Interviewer: The target is the YbaK/aminoacyl-tRNA synthetase-associated domain-containing protein, and the sequence may be one domain of it: MDNCESKLKKYISEHNIRAEHLRFEKSLHSVQELLRVTGLPLEEITKTIIFTGGDNGERTHEMRQSAVAAMIPAMFRVSASRLKEAVGFDVEIAMPKEALERTGYPVGGMPCFGYDAMLIVDPKVLDREYVYTGGGSEFSIIKMATSEILKFSPIIKRVTGKKSN
Interviewer: The binder is an antibody Fv, heavy chain HC and light chain LC, each numbered straight along its sequence: VH: QVQLQQSGAELARPGASVKLSCKATGYTFTNFHMQWVKQRPGQGMEWIGAIEPNVGYTRYTQKFKGKATLTADKSSSTAFMQLRSLASEDSAVYYCARQATNGQSGGLAYWGQGTTLTVSS VL: QAVVTQESALTTSPGETVTLTCRSSTGAVTESNYRNWVQEKPDHLFTGLIGGTSRRIPGVPARFSGSLIGDKAALTITGAQTEDEAIYFCALVYNGDYVFGGGTKLTVL

The predicted pose of the binder on its target:
Amino acid sequence: MDNCESKLKKYISEHNIRAEHLRFEKSLHSVQELLRVTGLPLEEITKTIIFTGGDNGERTHEMRQSAVAAMIPAMFRVSASRLKEAVGFDVEIAMPKEALERTGYPVGGMPCFGYDAMLIVDPKVLDREYVYTGGGSEFSIIKMATSEILKFSPIIKRVTGKKSN
Amino acid sequence: QVQLQQSGAELARPGASVKLSCKATGYTFTNFHMQWVKQRPGQGMEWIGAIEPNVGYTRYTQKFKGKATLTADKSSSTAFMQLRSLASEDSAVYYCARQATNGQSGGLAYWGQGTTLTVSS
Amino acid sequence: QAVVTQESALTTSPGETVTLTCRSSTGAVTESNYRNWVQEKPDHLFTGLIGGTSRRIPGVPARFSGSLIGDKAALTITGAQTEDEAIYFCALVYNGDYVFGGGTKLTVL
């Protein structure tokens, strides 16, 4: 996890991203644990969920390696039907091993940047000036200005479904 | 097939404003940012900025803040760039370009044919 | 304020391999930097060649490849053809902004 955290911190530095990497002694392995350890408002916590699928119904060697990253507030789930509508093709949630292979980051520490993917951001994420996202491991998060997300050329469309249990 | 059709040549006086257009066909307009680039003879190319056409978020390089205004009309699949307070250094060819894929560095794959702007002195 | 520097001109022959380079004033170009290559042919005809870190844009001939050579981004044309005579621009991405080099005029004789 040190490898992924270090890679992400290097990316932030090299790209001059306005973001603060925060590491903790205790695992933030769930939203509930994150809230307990950090005391942060749930409404500022986001997650990035990795999906796989074709790109506009066309397949090339380059597009076969593409991931679809959906960034949403942590209190929600991704609506598969809304995500399909937003990207124009069927999608399937990536298994943890595949998410790691495609992005270079583990589930439970997934950032919204630092890898090649089609990025979809729910407008609710942008309702706040600052948000928290994965920091490369289960021990870390990133605080970043939401204006920084726009630098990654996201598709901004509603992809949230029901709230998480 | 992705096509970007830009508006025709413009001749303007110093101090005026001009609005250039870029009509997109062959893809879902709201799924891609539209980039704008300036090319002066012998000066190479400068990136001006980009617009996210679904919501209208814009980004500009520092040099073009206050000079350029990017807008988009979803119903006509057309992006626009307004240039204000024109001066001789604004004489250039202006391009719209779309990335190959979404993401920070999707490559500037598809380009319009350019619009030549001449600002008289 | 980054400055991106390219060779002003290069000459090659049909069938030869030629490499164009792209240097950043801010330091080495690394595997994590986004690197873009664009071809300009006469009458302002622009075509994207390479995006991402080294991704060939769909439809671009396989003879074009993007890479790193030392601390520079590179575009290699393996087996240059007469139609490859053009101006080639590199663009690096800083803080979400594209910064273009001055362009390399490639002559194929």
């Amino acid at each position: 996890m040190d490898n992924c955290e270090s890679k992400l911190k290097k990316y932030i530095s090299e790209h001059n991203i306005r973001a603060e990497h925060l590491r903790f002694e205790k695992s933030l392995h769930s939203v509930q644990e994150l809230l307990r350890v950090t005391g942060l408002p749930l409404e500022e916590i986001t997650k990035t969920i990795i999906f796989t699928g074709g790109d506009n119904g066309e397949r090339t060697h380059e597009m076969r390696q593409s991931a679809v990253a959906a960034m949403i507030p942590a209190m929600f789930r991704v609506s598969a039907s809304r995500l399909k509508e937003a990207v124009g093709f069927d999608v399937e949630i990536a298994m943890p091993k595949e998410a790691l292979e495609r992005t270079g980051y583990p589930v439970g520490g997934m950032p919204c940047f630092g890898y090649d993917a089609m990025l979809i951001v729910d407008p609710k994420v942008l309702d706040r000036e600052y948000v928290y996202t994965g920091g490369g491991s289960e021990f870390s998060i990133i605080k970043m200005a939401t204006s920084e997300i726009l630098k990654f050329s996201p598709i901004i469309k509603r992809v949230t479904g029901k709230k998480s249990n | 097939q992705v096509q970007l059709q830009q508006s025709g040549a413009e001749l303007a006086r110093p101090g005026a404003s001009v609005k250039l257009s870029c009509k997109a066909t062959g893809y879902t307009f709201t799924n891609f940012h539209m980039q704008w680039v300036k090319q002066r003879p012998g000066q190479g190319m400068e990136w001006i900025g980009a617009i996210e056409p679904n919501v209208g978020y814009t980004r500009y390089t520092q040099k073009f803040k206050g000079k350029a205004t990017l807008t988009a009309d979803k119903s006509s699949s057309t992006a626009f760039m307004q240039l204000r307070s024109l001066a001789s250094e604004d004489s250039a060819v202006y391009y719209c370009a779309r990335q190959a894929t979404n993401g920070q560095s999707g490559g500037l794959a598809y380009w319009g044919q350019g619009t030549t702007l001449t600002v008289s002195s | 304020q980054a400055v991106v520097t390219q060779e002003s001109a290069l000459t090659t022959s049909p069938g030869e391999t030629v490499t164009l380079t792209c240097r950043s004033s801010t330091g080495a170009v690394t595997e994590s930097n986004y690197r873009n290559w664009v071809q300009e042919k006469p009458d302002h005809l622009f075509t994207g060649l390479i995006g991402g870190t080294s991704r060939r844009i769909p439809g671009v001939p396989a003879r074009f490849s993007g890479s790193l050579i030392g601390d520079k981004a590179a575009l290699t044309i393996t087996g240059a053809q007469t139609e490859d005579e053009a101006i080639y621009f590199c663009a690096l991405v800083y803080n979400g902004d594209y910064v273009f080099g001055g362009g390399t005029k490639l002559t194929v004789l």
Interviewer: How does this starting design sit?

Designer: HC covers most of the site. Its CDR-H1 and CDR-H2 lie along the target's 150–157 stretch: HC T30 and N31 hydrogen-bond to K157, HC H33 packs on S153 and P154, and HC E52, V55 and Y57 gather around I156. HC R59 rests on L150 and K151, while CDR-H3 reaches M118 and F152. LC holds the edge, with S32 bonded to E14, Y34 to Y11, N95 to K151, and R55 in a salt bridge with D116. I prefix binder residues with their chain; the others belong to the target. Structures and binding changes alike are computed predictions, and no measurement has confirmed them.

Interviewer: Take HC H33Q/S105F with LC I57F. What would you expect if these mutations were applied to the binder and then tested against the target?

Designer: HC H33 packs on S153 and P154 and hydrogen-bonds to the backbone of P154. HC S105, in CDR-H3, only comes near D116, and LC I57 has no steady contact. Expect stronger binding, probably; this mutant becomes the reference. HC Q33 keeps the backbone bond and the S153 contact, while HC F105 now packs on Y115 and D116. The new aromatic surface may be what helps, but three mutations arrive together, and LC F57 still touches nothing steadily.

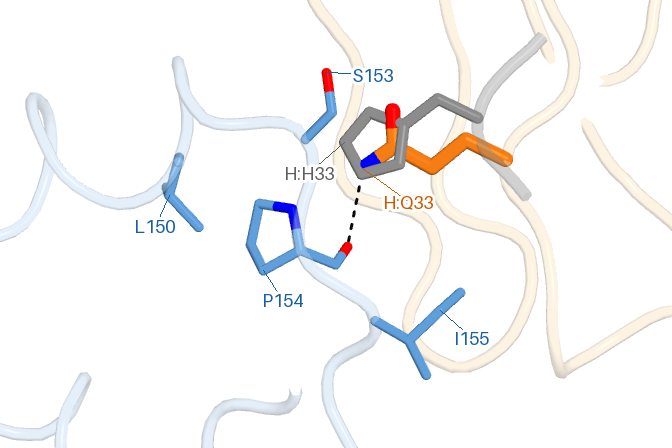
HC H33Q near L150, S153, P154 and I155, with the old side chain in gray, the new one in orange and the target's residues in blue. These views use one predicted model apiece and draw its polar contacts as dashes; the text counts only contacts that most of the models share.

Interviewer: Now HC T30E/F32W, both in CDR-H1. Is their effect on interface affinity enhancing, neutral or detrimental?

Designer: In the reference, HC T30 hydrogen-bonds to K157 and HC F32 sits just within reach of I155. The prediction is detrimental, and by a wide margin, so the reference stands. HC W32 does pack on M118 and I155, but HC E30 loses the bond to K157 and HC F105 leaves Y115. An acid beside a lysine looks attractive on paper, so the contacts explain the size of this drop only in part.

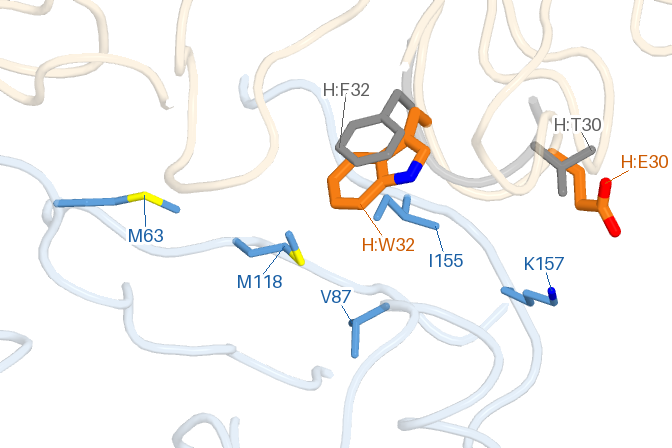
HC T30E and F32W beside M63, V87, M118, I155 and K157.

Interviewer: If HC F105L with LC G96I were the only difference from the reference, would binding remain the same?

Designer: HC F105 packs on Y115 and D116; LC G96, in CDR-L3, merely approaches K151. No, it would decrease, and the predicted loss is large. The reference is unchanged. LC I96 gains packing on K151, but HC L105 turns to F152, and HC G103 loses its backbone pairing with S153. Leucine has no aromatic ring to offer Y115, which may matter here, though the two mutations can't be separated.

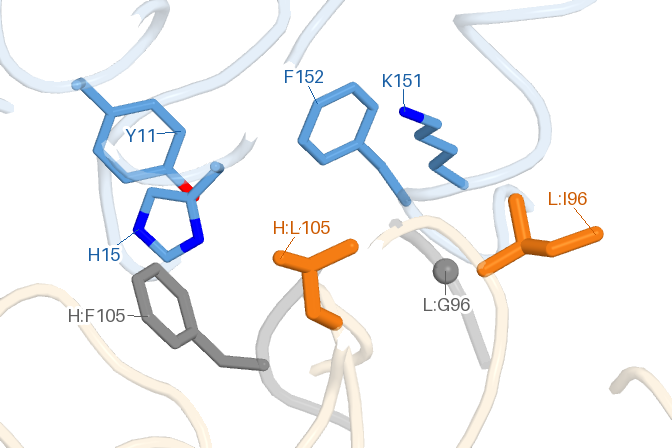
HC F105L and LC G96I around Y11, H15, K151 and F152, with the old binder laid onto the new pose.

Interviewer: I'd welcome your opinion on HC F32L with LC S32N. Does the pair push the binder's affinity up or down?

Designer: HC F32 is close to I155 without really packing. LC S32, in CDR-L1, packs on Y11, hydrogen-bonds to E14, and bonds to H15 through its own backbone. Down, by prediction, plainly but not drastically; the reference holds. HC L32 now packs on I155, yet HC E52 loses its contacts with I155 and the backbone of I156. LC N32 keeps Y11 and H15 but gives up E14. Losing those polar contacts is a plausible cause.

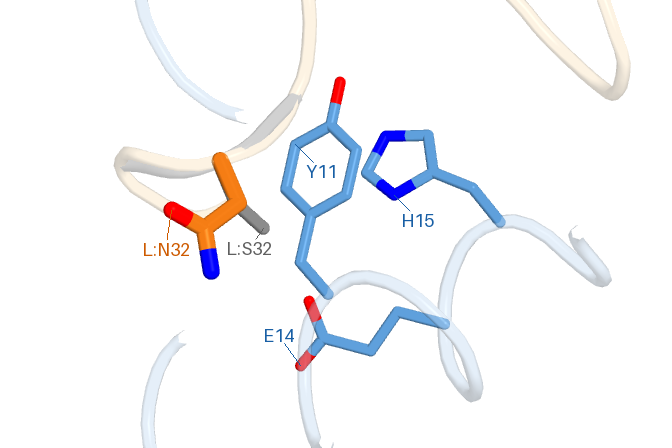
LC S32N facing Y11, E14 and H15.

Interviewer: State how HC E52Q/Q104N with LC R55N alters the interaction between the binder and the target.

Designer: HC E52 packs on I155 and I156 and bonds to the backbone of I156. HC Q104 packs on F113 and F152 and pairs backbone to backbone with F152. LC R55, in CDR-L2, forms the salt bridge with D116. The interaction is diminished, according to the prediction, and the reference stays put. The whole pose shifts: HC Q52 keeps only I156, HC N104 makes no firm contact, and LC N55 bonds to S66 instead. A neutral asparagine can't replace arginine's salt bridge, one likely cost among three mutations.

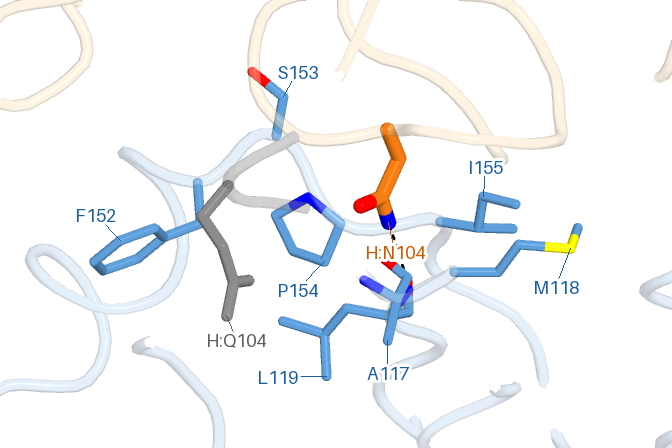
HC Q104N near A117, M118, L119, F152, S153, P154 and I155, with the old binder laid onto the new pose.

Interviewer: True or false: HC N31Y/F105L makes the binder a weaker binder of the target.

Designer: HC N31 packs on A86, hydrogen-bonds to its backbone, and bonds to K157; HC F105 covers Y115 and D116. True, it becomes much weaker in the prediction, and the reference carries on. HC Y31 finds new packing on I155 and K157, but the pose moves and HC L105 is left without a steady partner. Losing the aromatic contact at 105 may outweigh what the tyrosine gains, though the mutant can't prove it.

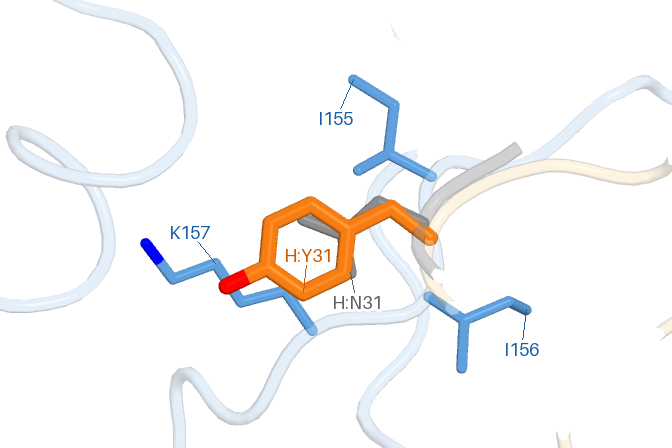
HC N31Y by I155, I156 and K157, with the old binder laid onto the new pose.

Interviewer: And HC F105A with LC S32G? What would you expect against the target?

Designer: The phenylalanine packs on Y115 and D116. LC S32 touches Y11 and E14 with its side chain and H15 with its backbone. Expect weaker binding, likely, by a plain margin; the reference remains. HC A105 only skirts F152 and S153, and LC G32 keeps just the backbone bond to H15. Both mutations strip away side chain, so lost contact surface is the simplest reading.

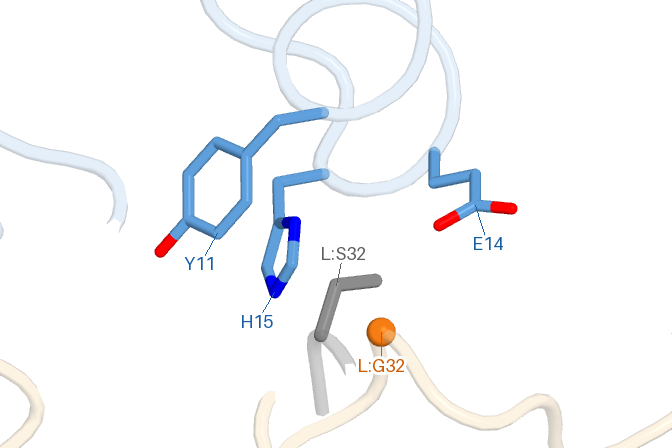
LC S32G at Y11, E14 and H15.

Interviewer: Classify HC P53A with LC S32R: enhancing, neutral or detrimental?

Designer: HC P53, in CDR-H2, sits near I155 without firm packing, and LC S32 makes the contacts I just described. Detrimental, by a large predicted margin, so there is no new reference. LC R32 actually gains a salt bridge with E14 and still packs on Y11, but it also brings its positive charge close to K10. That repulsion may offset the salt bridge. HC E52 also loses I155 and the backbone of I156, and HC A53 touches nothing steadily.

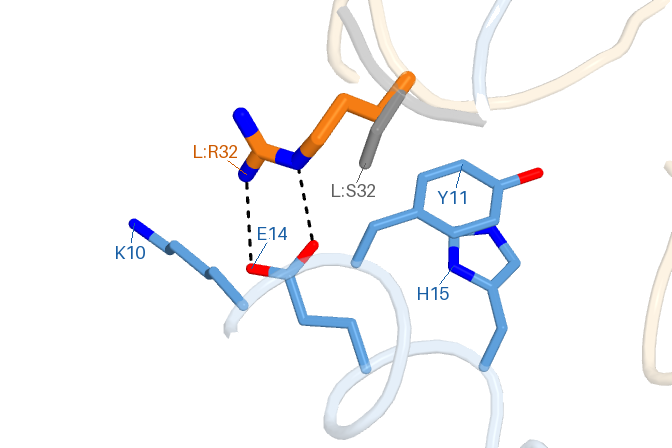
LC S32R among K10, Y11, E14 and H15.

Interviewer: Suppose HC G103N with LC N95H were the only difference from the reference. Would binding remain the same?

Designer: HC G103 pairs backbone to backbone with S153. LC N95 hydrogen-bonds to K151 and packs on it. No, it would decrease, the prediction says, and the reference is kept. LC H95 does well on contacts, packing on I17 and K151 and bonding to E148. HC N103, however, loses the S153 pairing, and neighboring HC Q104 loses its own with F152. Asparagine adds a side chain where glycine has none, which may crowd this stretch of CDR-H3.

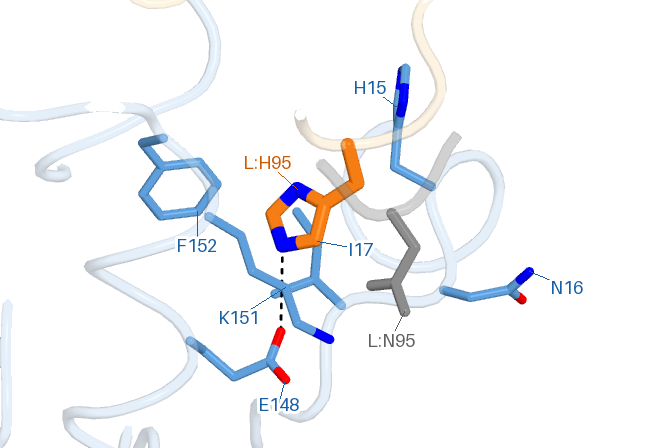
LC N95H surrounded by H15, N16, I17, E148, K151 and F152.

Interviewer: Does HC F32M/R59Y push the affinity up or down, in your opinion?

Designer: HC F32 hovers near I155, and HC R59 packs on L150 and K151. Down, and far down, in the prediction; the reference survives. The modelled complex isn't reliable enough to read new contacts from, so they can't explain the result. One can only note that tyrosine lacks arginine's long, flexible chain.

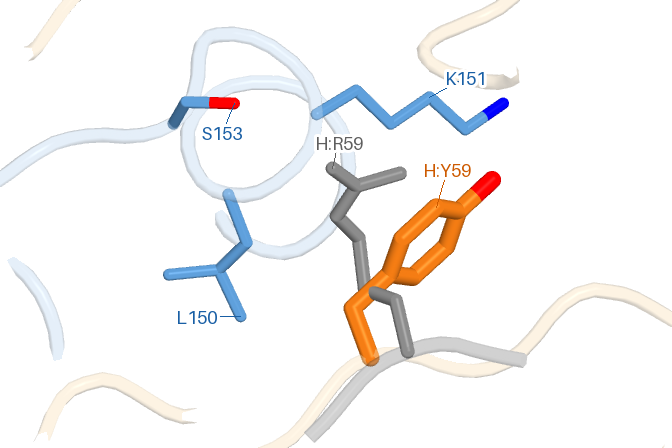
HC R59Y near L150, K151 and S153.

Interviewer: How does HC R59D/A100D with LC N33H alter the interaction between the binder and the target?

Designer: HC R59 again starts on L150 and K151. HC A100 has no steady contact, and LC N33 only grazes H15. The interaction is greatly diminished by prediction, and the reference doesn't change. HC D59 comes no closer than the fringe of K151, HC D100 still touches nothing steadily, and LC N95 loses its bond to K151. Aspartate's charge should suit a lysine, but its side chain is much shorter than arginine's, which may be why the packing goes.

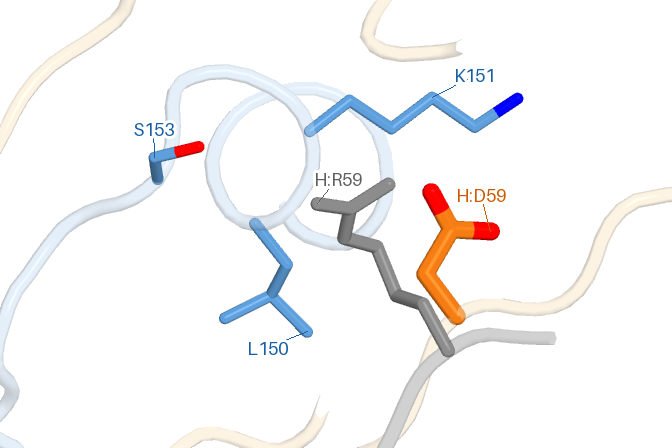
HC R59D opposite L150, K151 and S153.

Interviewer: True or false: HC Q99P/G106N, both in CDR-H3, makes the binder a weaker binder of the target.

Designer: HC Q99 passes close to S153 without a firm contact, and HC G106 has none. False, it becomes a stronger binder, at least as predicted, and this mutant is the new reference. Neither HC P99 nor HC N106 gains a steady contact, so the interface doesn't explain the improvement. Proline is more rigid than glutamine and might steady the loop, but that is only a guess.

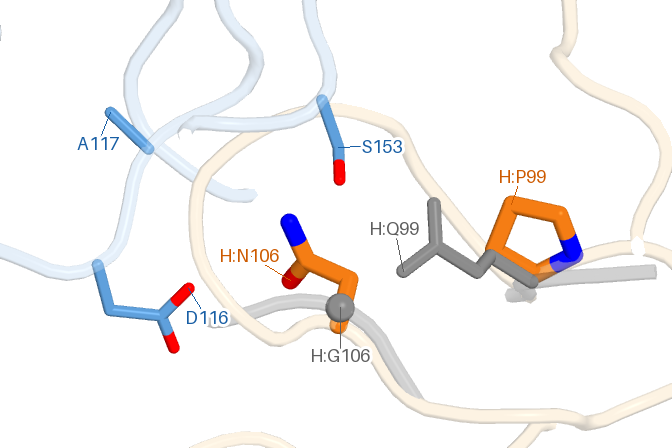
HC Q99P and G106N near D116, A117 and S153.

Interviewer: On that reference, what would you expect from HC N54Q with LC N33P?

Designer: HC N54, in CDR-H2, packs on I156 and K157 and hydrogen-bonds to the backbone of I156; LC N33 barely reaches H15. Expect stronger binding, probably, so the reference moves to this mutant. The pose shifts. HC Q54 packs on I156 alone, HC T30 and N31 let go of K157, and HC N31 packs on I155. HC Q33 now bonds to the backbone of L150, and HC N102 pairs with L119. Glutamine's longer side chain may suit this arrangement, but LC P33, which touches nothing steadily, could also contribute.

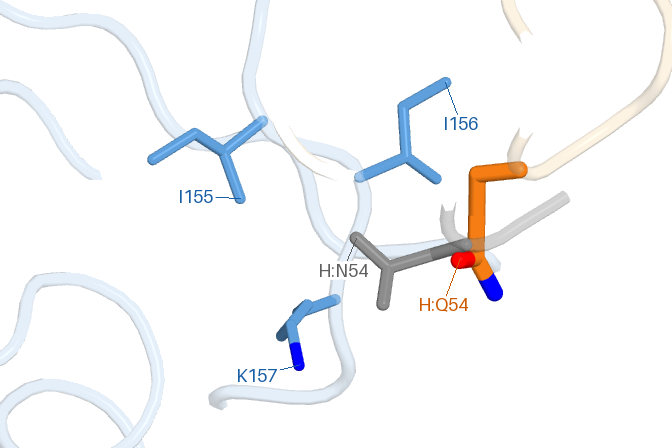
HC N54Q against I155, I156 and K157.

Interviewer: Is HC N102D with LC N95L enhancing, neutral or detrimental?

Designer: HC N102 is busy: it pairs with L119 through the backbone, hydrogen-bonds to the backbone of S153, and packs on P154 and I155. LC N95 bonds to the backbone of N16 and to E148. Detrimental, and strongly so, in the prediction; the reference stays. No trustworthy pose comes with it, so any cause is tentative. Leucine's side chain can't hydrogen-bond, so LC L95 can't replace the polar contacts of LC N95.

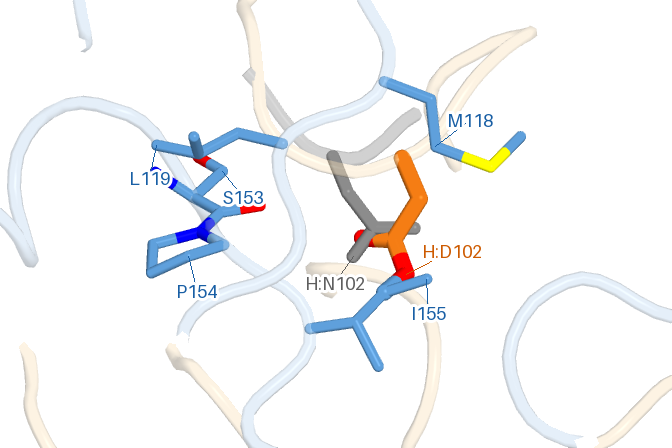
HC N102D close to M118, L119, S153, P154 and I155.

Interviewer: If HC Q33H/Q54N were the only difference from the reference, would binding remain the same? Both put back the starting residues.

Designer: HC Q33 hydrogen-bonds to the backbone of L150 and packs on S153; HC Q54 packs on I156. No, it would decrease, with a large predicted loss, and the reference is retained. The pose shifts again. HC H33 bonds to the backbones of S153 and P154, HC N54 moves to K157, and HC N102 loses its bonds to L119 and S153. Asparagine is shorter than glutamine, which may explain why HC 54 leaves I156. The mutant doesn't show which reversal costs more.

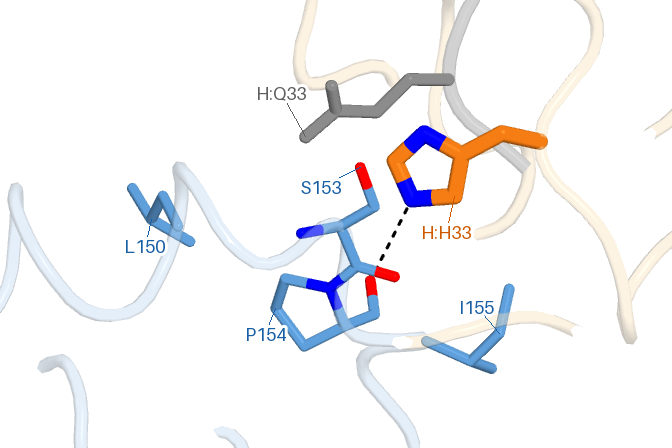
HC Q33H beside L150, S153, P154 and I155.

Interviewer: Your opinion on HC F105L with LC Y34L: up or down?

Designer: HC F105 packs on Y115 and D116, while LC Y34 hydrogen-bonds to Y11 and packs on H15. Down, a long way, in the prediction, so the reference is untouched. The model of the complex is too uncertain to read new contacts. Both mutations remove an aromatic ring, and leucine can't make the tyrosine's hydrogen bond, so a loss is unsurprising.

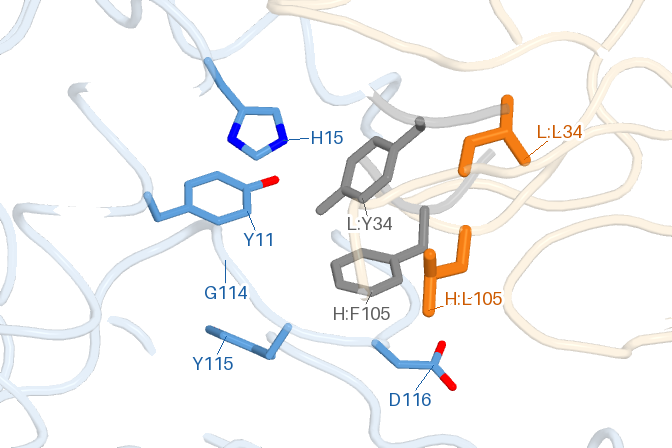
HC F105L and LC Y34L near Y11, H15, G114, Y115 and D116.

Interviewer: So which design is the best overall?

Designer: The mutant that introduces HC N54Q and LC N33P, on top of the mutations carried forward before it. It is predicted to bind far more strongly than the starting design: VH: QVQLQQSGAELARPGASVKLSCKATGYTFTNFQMQWVKQRPGQGMEWIGAIEPQVGYTRYTQKFKGKATLTADKSSSTAFMQLRSLASEDSAVYYCARPATNGQFNGLAYWGQGTTLTVSS VL: QAVVTQESALTTSPGETVTLTCRSSTGAVTESPYRNWVQEKPDHLFTGLIGGTSRRFPGVPARFSGSLIGDKAALTITGAQTEDEAIYFCALVYNGDYVFGGGTKLTVL

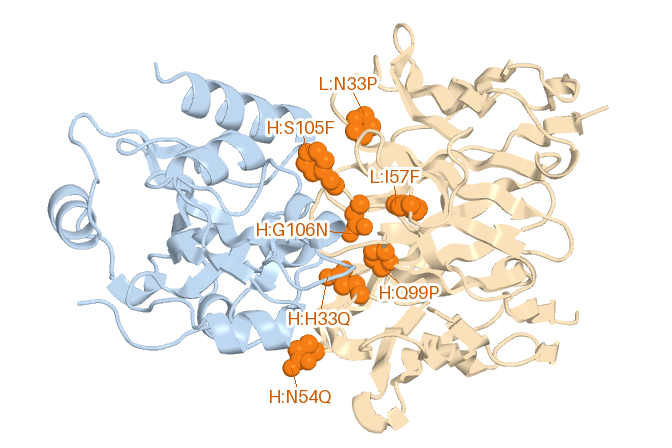
The whole final complex, with the target in pale blue, the binder in pale orange, and side chains that differ from the start as orange spheres.

Interviewer: What does this target want from a binder?

Designer: The predictions favor an aromatic side chain at HC 105, over Y115 and D116. Phenylalanine arrives with an improvement, and every mutant with leucine or alanine there does worse, though always alongside another mutation. They favor glutamine at HC 33 and HC 54, reaching the L150–S153 backbone and I156; restoring histidine and asparagine together is costly.

At HC 59, keep the long arginine over L150 and K151, since tyrosine and aspartate both coincide with large losses. In CDR-H3, keep HC G103, N102 and Q104, which bond along the target's 118–119 and 152–153 strands and loops. HC 32 looks best left as phenylalanine: tryptophan, leucine and methionine all come with losses, even where packing improves.

On LC, a small polar serine at 32 suits E14 and H15, and asparagine, glycine and arginine there all accompany weaker predicted binding. Keep the tyrosine at LC 34 for Y11, the arginine at LC 55 for D116, and the asparagine at LC 95 for N16 and E148.

Avoid trading polar or aromatic contacts for plain greasy ones, and avoid adding positive charge near K10. Most of these mutations are tried in company, so treat each position as a strong hint rather than a settled rule. And a new contact alone is no guarantee: several mutants gain one and are still predicted to bind less well.